Designing a minibinder against a Bacillaceae FeS cluster biogenesis protein

The starting design is a helical minibinder of 63 residues, and the prediction finds no settled place for it on its target, an FeS cluster biogenesis domain-containing protein from Bacillaceae. All structures and binding outcomes here are computed, not measured.

Target sequence: MKEEDNMKLTVTETALEKIQALQDETHRYLVLFYDTVGIGCKVNGIPTVRLAEEPRARDIEVESEALPALIDQQQEVFFAEEVKLDFSNNVFRLSSKEGYLNALIPQTHLTQTDFIENKTEASRGDSC

Starting binder: SNANLEKFMEQMYYYQLKYNAQPKTKEEFEEFLEKVRKEITDPDMKEFLEAEAKDILEWLEKQ

Computed backbone of the complex, before any changes:
């Protein structure tokens, strides 16, 4: 059995301050997820972030000293072992040691509730 | 006040998804920018685009 290595998320001071300003008292988790909303196919997607009240069924912990963080276990492959969330010039930016993952995350994605679970519910063979 | 900025950010997110844009380098990001420049014709949105591109390029150089 292989020992589980959790992803590590570094949240910069500027990003944490902005998250705390956007966060309401019930949405205490930061969730990393791979978003395919609007395109409809998992082939075309982009890593992003949102806030959540509670973990989803497949969420696993992401190691972070700044705040509780989660990722869907099936989407971990789209990220990296170590990722960094920064905030500059009014947008969030997500990167790894290999380069950025998403440099244009709007603030509204963190608080937008209709954003969640807009993906197809079908198996891979049904939707694309 | 910020309505135009919010609309711009939504357009940029859409274009990132449309072009499957996860550029890892300055050169890849510039290729993505060129595609978006062809899509945006509104002068105000072009101004937001160029300002954001400069910020992203600076951010990429710091990584």
């Amino acid at each position: 059995m292989k020992e589980e290595d959790n992803m590590k998320l570094t949240v910069t001071e500027t990003a944490l301050e902005k998250i705390q300003a956007l966060q309401d008292e019930t949405h205490r988790y930061l969730v990393l997820f791979y978003d395919t909303v609007g395109i409809g196919c998992k082939v075309n997607g982009i890593p992003t972030v949102r806030l959540a009240e509670e973990p989803r069924a497949r969420d696993i912990e992401v190691e972070s000293e700044a705040l509780p963080a989660l990722i869907d276990q099936q989407q971990e492959v789209f990220f990296a072992e170590e990722v960094k969330l920064d905030f500059s010039n009014n947008v969030f930016r997500l990167s790894s040691k290999e380069g950025y993952l998403n440099a244009l995350i709007p603030q509204t994605h963190l608080t937008q509730t209709d954003f969640i679970e807009n993906k197809t519910e079908a198996s891979r063979g049904d939707s694309c | 006040s910020n309505a135009n900025l919010e609309k711009f950010m939504e357009q940029m997110y859409y274009y990132q998804l449309k072009y499957n844009a996860q550029p890892k380098t300055k050169e890849e990001f510039e290729e993505f920018l060129e595609k978006v420049r062809k899509e945006i014709t509104d002068p105000d949105m072009k101004e937001f685009l160029e300002a954001e591109a400069k910020d992203i390029l600076e951010w990429l150089e710091k990584q």

Each mutant is made from the incumbent, the best design so far, and compared with it. Mutations always refer to the binder.

What happens when L17F in helix 1, N20L in the following loop and W59F in helix 3 are combined?

Result: The mutant ranks lower. Neither design docks convincingly, so no contacts can explain the difference.

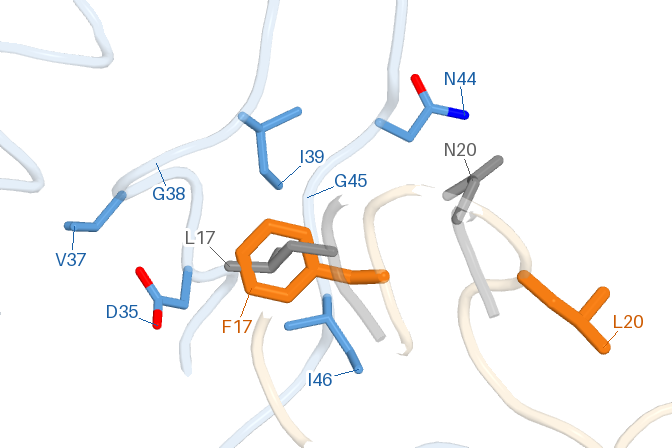
L17F and N20L near target Asp35, Val37, Asn44 and Ile46, with old side chains gray, new ones orange and target residues blue. Here and below, any dashes link polar atoms that lie close in one sampled model; the text counts only contacts that most of the models share.

How does K18L, which removes a positive charge from helix 1, fare?

Result: It is expected to be a weaker binder. Its placement stays uncertain, leaving the cause unknown.

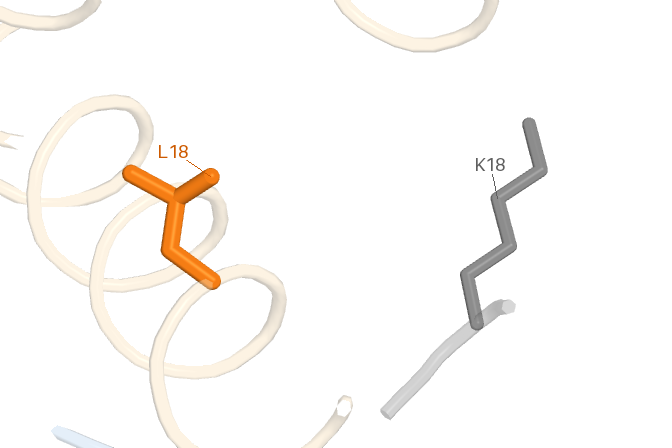
K18L, with the old binder laid onto the new pose and no target residue near enough to draw.

What do M12F and Y13V in helix 1 do together with W59A?

Result: This mutant comes out behind in the prediction. It gains one aromatic side chain and gives up two, with no reliable interface to interpret.

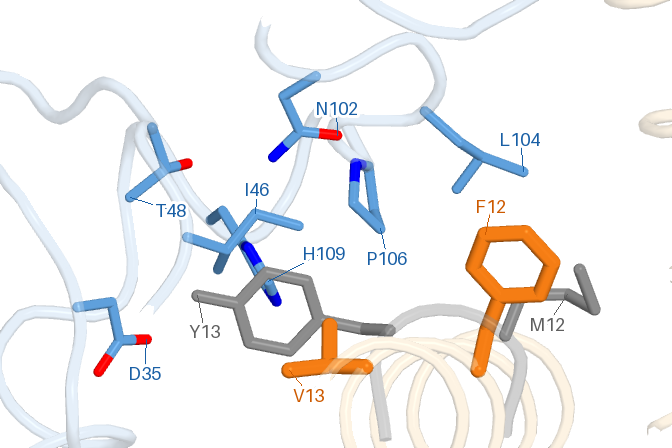
Y13V and M12F near target Asp35, Ile46, Leu104 and Pro106.

What does M12F do alone?

Result: The mutant is predicted to bind far more tightly and becomes the incumbent. The binder now has a defined position, with its Phe12 against target Leu104, suggesting that the ring supplies a hydrophobic anchor. In the previous mutant, Y13V, W59A or both evidently cancel this benefit.

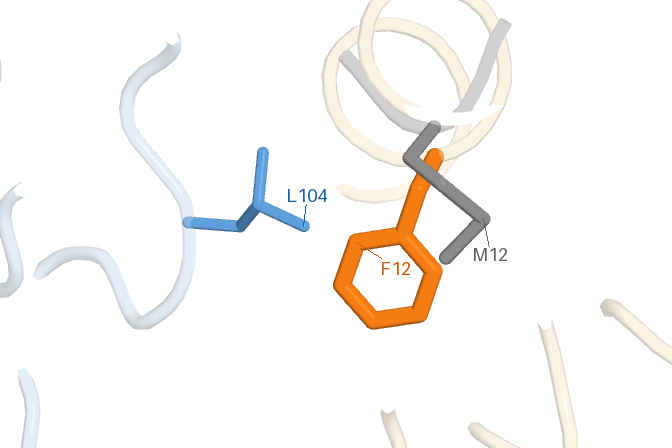
M12F beside target Leu104.

Where do L5E, E6D and L17M, all in helix 1, leave the design?

Result: It ranks higher, and all three mutations are carried forward. Binder positions 5 and 6 make no lasting contact before or after. Met17 keeps leucine's contacts with target Asp35, Val37, Gly45 and Ile46, drops Thr36 and adds a backbone hydrogen bond to Asn44, while binder Asn20 loses its packing there. Flexible methionine may fit this patch better, but its effect is not isolated.

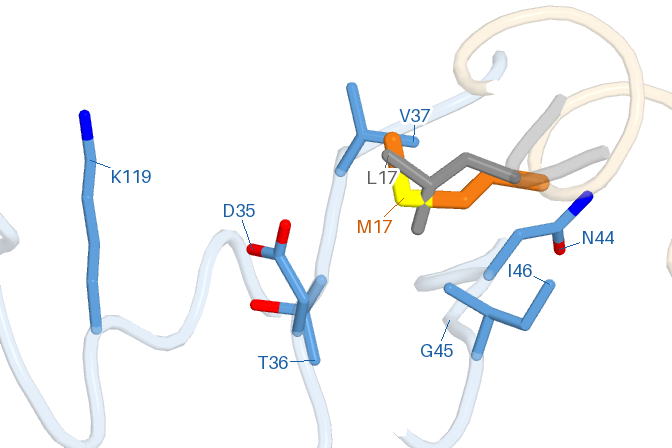
L17M among target Asp35, Thr36, Val37, Asn44, Gly45 and Ile46.

What follows from Y13F, F29I and E52F, one in each helix?

Result: Predicted binding is far weaker, and the binder loses its defined position. In the incumbent, Tyr13 hydrogen-bonds to target Asp35, Phe29 rests on target Tyr100, and Glu52 forms a salt bridge with target Arg93. Phenylalanine can make neither polar link, which may contribute.

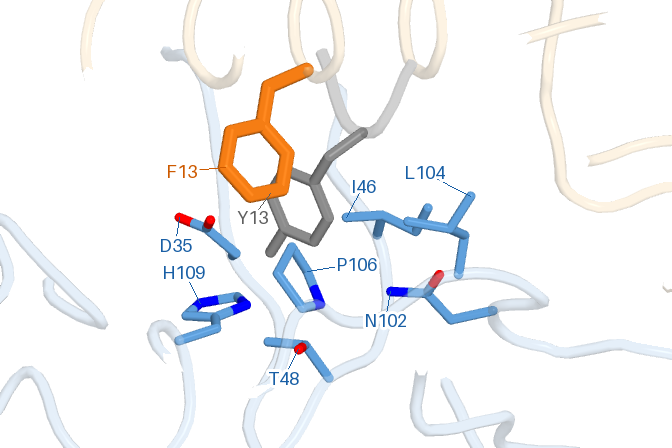
Y13F near target Asp35, Ile46, Pro106 and His109.

How does F12L, an exchange of one hydrophobic side chain for another, compare?

Result: It is computed to be strongly unfavorable. Leu12 has no steady hold on target Leu104, and binder Met9 loses that contact too. New hydrogen bonds to target Asn90 and Thr108 apparently do not compensate. Since methionine also trails phenylalanine here, the broad ring seems to matter beyond hydrophobicity alone.

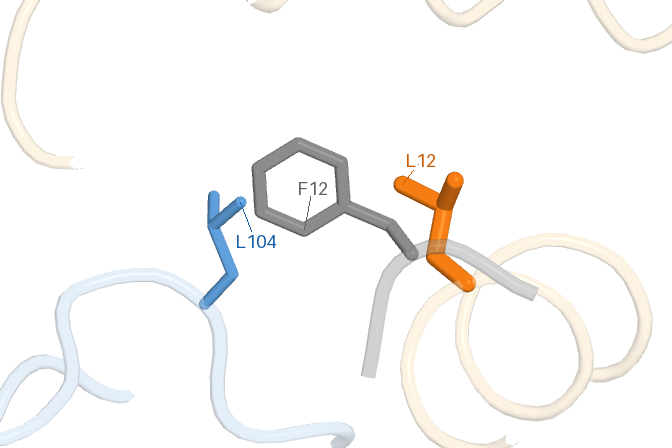
F12L beside target Leu104.

What is the effect of P23F in the loop with E52P and D55S in helix 3?

Result: The mutant falls far behind in the prediction. Phe23 gains a backbone hydrogen bond with target Tyr100, and Ser55 bonds to target Asn89 and Arg93. However, Pro52 forfeits the salt bridge to that arginine, and binder Trp59 stops packing against it. Proline may also distort helix 3.

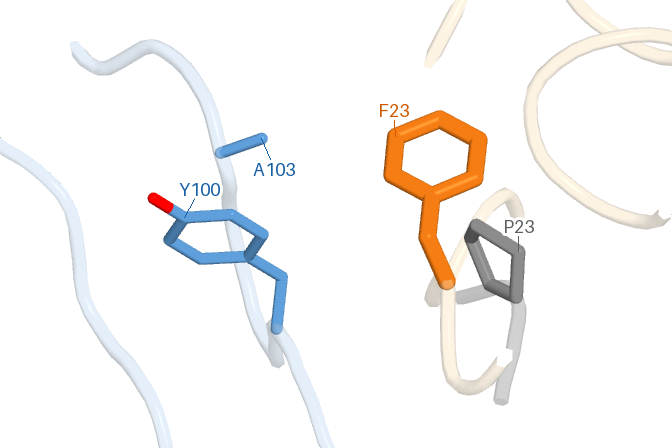
P23F with target Tyr100 and Ala103.

How does the design respond to Y14W in helix 1 plus N20D and A21I in the loop?

Result: It ranks far lower. Tyr14 lies against target Ile39, which Trp14 only grazes. Asp20 remains peripheral, and Ile21 gains packing on target Tyr100. Binder Met17 and Lys18 both lose their backbone hydrogen bonds to target Asn44, so the end of helix 1 may be less well seated.

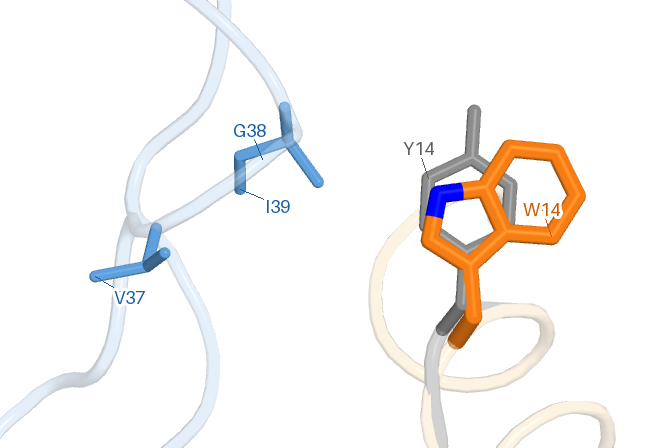
Y14W near target Val37, Gly38 and Ile39.

What comes of F12L and Y13N together with Q63T at the C-terminus?

Result: A much weaker binder is expected. Leu12 does reach target Leu104 this time, but the small Asn13 keeps only target Pro106, losing tyrosine's contacts with Asp35, Ile46 and His109. Thr63 gives up a hydrogen bond to target Ser95. F12L is already costly alone, so the others' share is unclear.

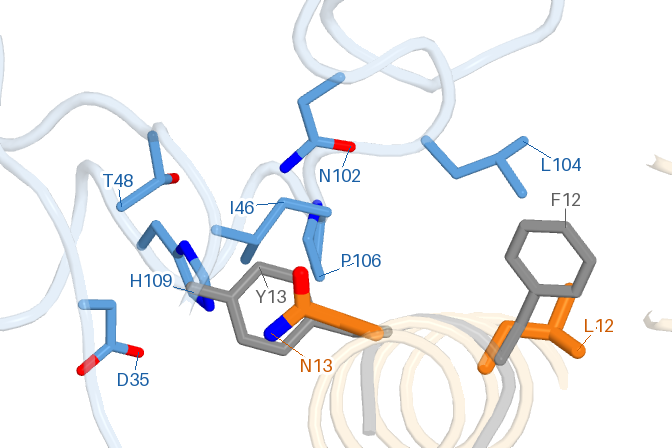
Y13N and F12L with target Asp35, Ile46, Leu104, Pro106 and His109.

What does the single loop mutation P23A do?

Result: The mutant is predicted to bind far more weakly and can no longer be placed reliably. Pro23 sits against target Tyr100, and its ring restricts the backbone. Alanine probably sacrifices both contact surface and loop rigidity.

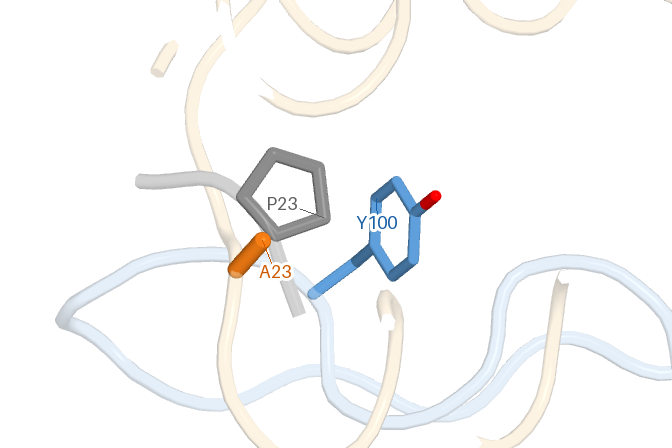
P23A beside target Tyr100, with the mutant laid onto the earlier design's pose.

How do E10D, K18M and Q63H fare as a set?

Result: They are computed to be highly unfavorable, with no convincing docking. In the incumbent, Glu10 hydrogen-bonds to target His109, Lys18 contacts target Ile39 and Asn44, and Gln63 bonds to target Ser95. Aspartate may be too short to reach the histidine, though any of the three could be responsible.

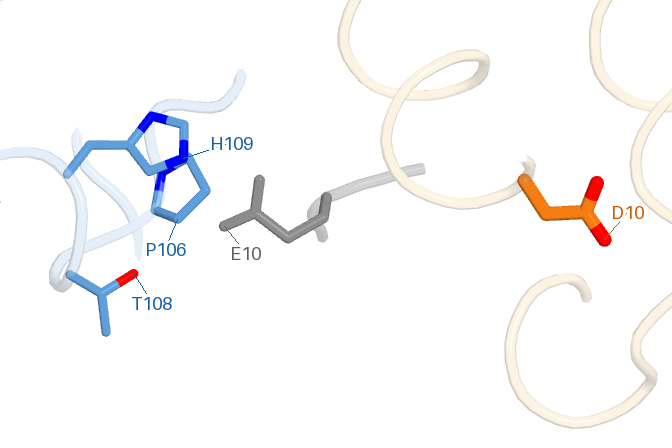
E10D near target Pro106, Thr108 and His109, with the mutant laid onto the earlier design's pose.

Where does a mutant with E52Y, L60M and Q63G, in helix 3 and its tail, rank?

Result: It ranks lower. Tyr52 lies on target Val91 and Leu104 without the Arg93 salt bridge, Met60 adds a backbone hydrogen bond to target Tyr100, and Gly63 loses target Ser95. The binder shifts, parting its Glu10 from target His109 and its Tyr13 from target Pro106. The new contacts may come at helix 1's expense.

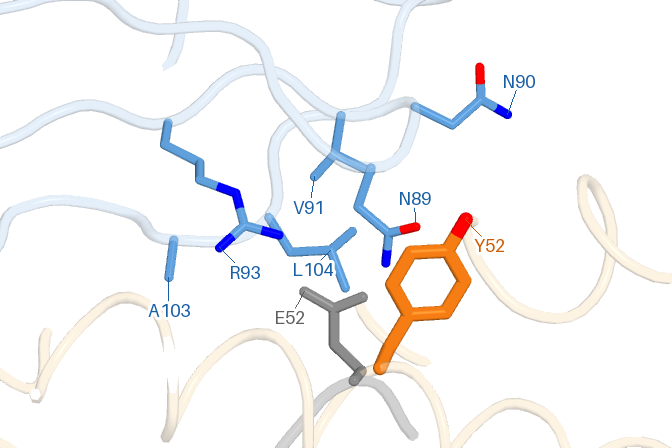
E52Y among target Asn89, Val91, Arg93 and Leu104.

What happens with Q16R in helix 1 alongside W59Y and L60Q?

Result: The mutant comes out far behind in the prediction and has no settled position. Binder Gln16 hydrogen-bonds to target Asn102 and the backbone of Ala103 and Leu104, a site that may not accommodate arginine. Binder Trp59 and Leu60 both cover target Tyr100, which a smaller ring and a polar amide might do less well.

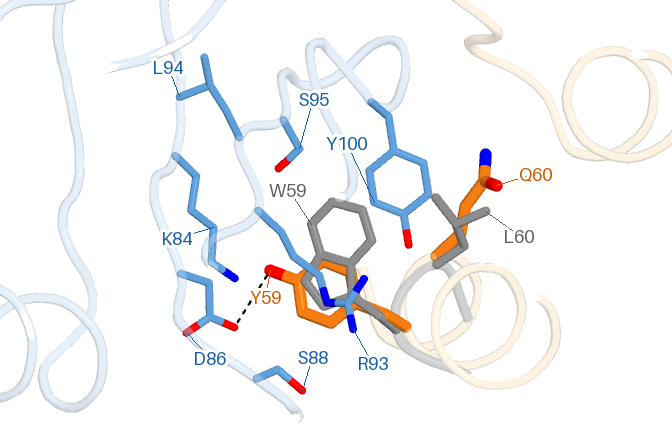
W59Y and L60Q near target Asp86, Arg93, Ser95 and Tyr100.

How does the combination F8L, Q16M and E52K turn out?

Result: Much weaker binding is predicted. Binder Phe8, in helix 1, has little contact to lose. Met16 still meets target Ile46 but lacks glutamine's hydrogen bonds, and Lys52 replaces the partner of target Arg93 with a like charge. Either polar loss could explain the drop.

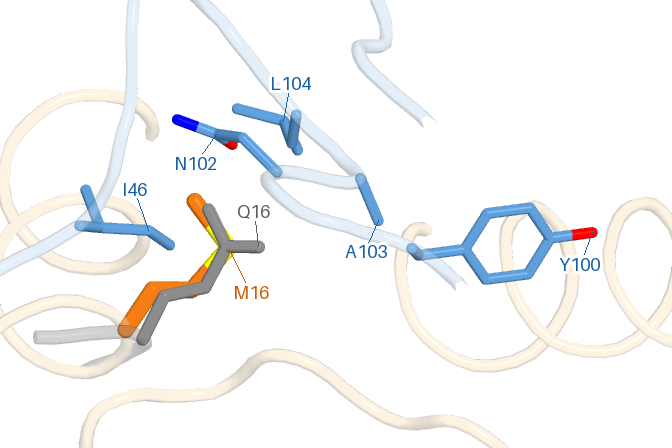
Q16M with target Ile46, Asn102, Ala103 and Leu104.

What do M9A in helix 1, A21F in the loop and E52Q do together?

Result: This mutant is expected to be a stronger binder and becomes the incumbent. Ala9 keeps target Pro106 but releases Val91 and Leu104, while Phe21 only brushes target Ile46. Gln52 trades the salt bridge for hydrogen bonds to target Arg93 and the Asn89 backbone, still touching Leu104. Binder Pro23 gains a backbone hydrogen bond with target Tyr100, although binder Phe29 leaves that residue. The new bonds may outweigh the lost packing, but no single mutation can be credited.

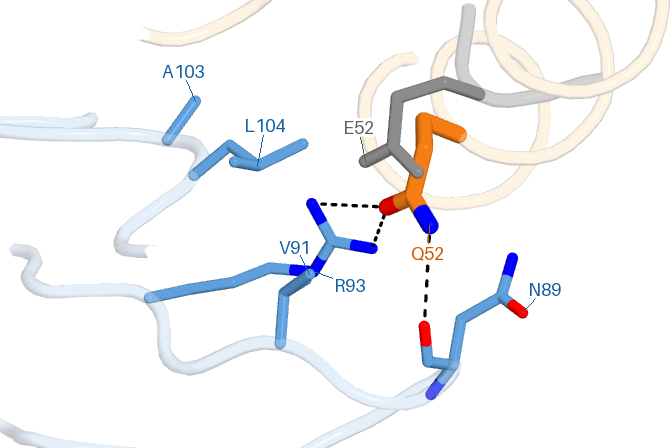
E52Q among target Asn89, Val91, Arg93 and Leu104.

What is the effect of F48M in helix 3?

Result: Predicted binding is essentially unchanged, and the incumbent stays. Phe48 touches target Leu104, whereas Met48 makes no lasting contact, so this packing appears dispensable.

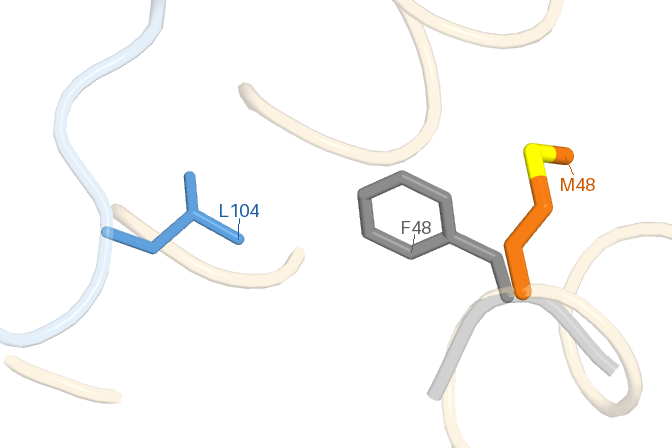
F48M beside target Leu104.

The best design overall carries L5E, E6D, M9A, M12F, L17M, A21F and E52Q. It ranks far above the start and has a confidently predicted interface.

Final binder: SNANEDKFAEQFYYYQMKYNFQPKTKEEFEEFLEKVRKEITDPDMKEFLEAQAKDILEWLEKQ

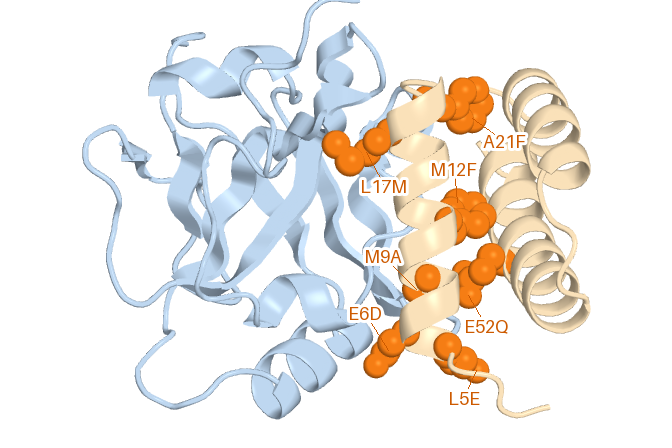
The final complex, with the target pale blue, the binder pale orange and side chains that differ from the start as orange spheres.

The predictions favor a binder that covers this target's hydrophobic residues while pairing with the polar groups around them. The clearest preferences, from single mutations, are phenylalanine at binder position 12, against target Leu104, and proline at 23, against target Tyr100.

The other preferences rest on contacts and combined mutations. In helix 1, they point to Tyr13 for target Asp35 and Ile46, Gln16 for target Asn102 and the adjoining backbone, Met17 for the patch around target Val37, and Glu10 for target His109. In helix 3, they point to polar Gln52 and Asp55 facing target Asn89 and Arg93, with hydrophobic Ile56, Trp59 and Leu60 around target Tyr100.

The predictions argue against shrinking binder positions 12, 13 or 23, replacing the amide at 16, or putting an aromatic residue, proline or lysine at 52. Added hydrophobic bulk is not favored where it comes with the loss of these polar links.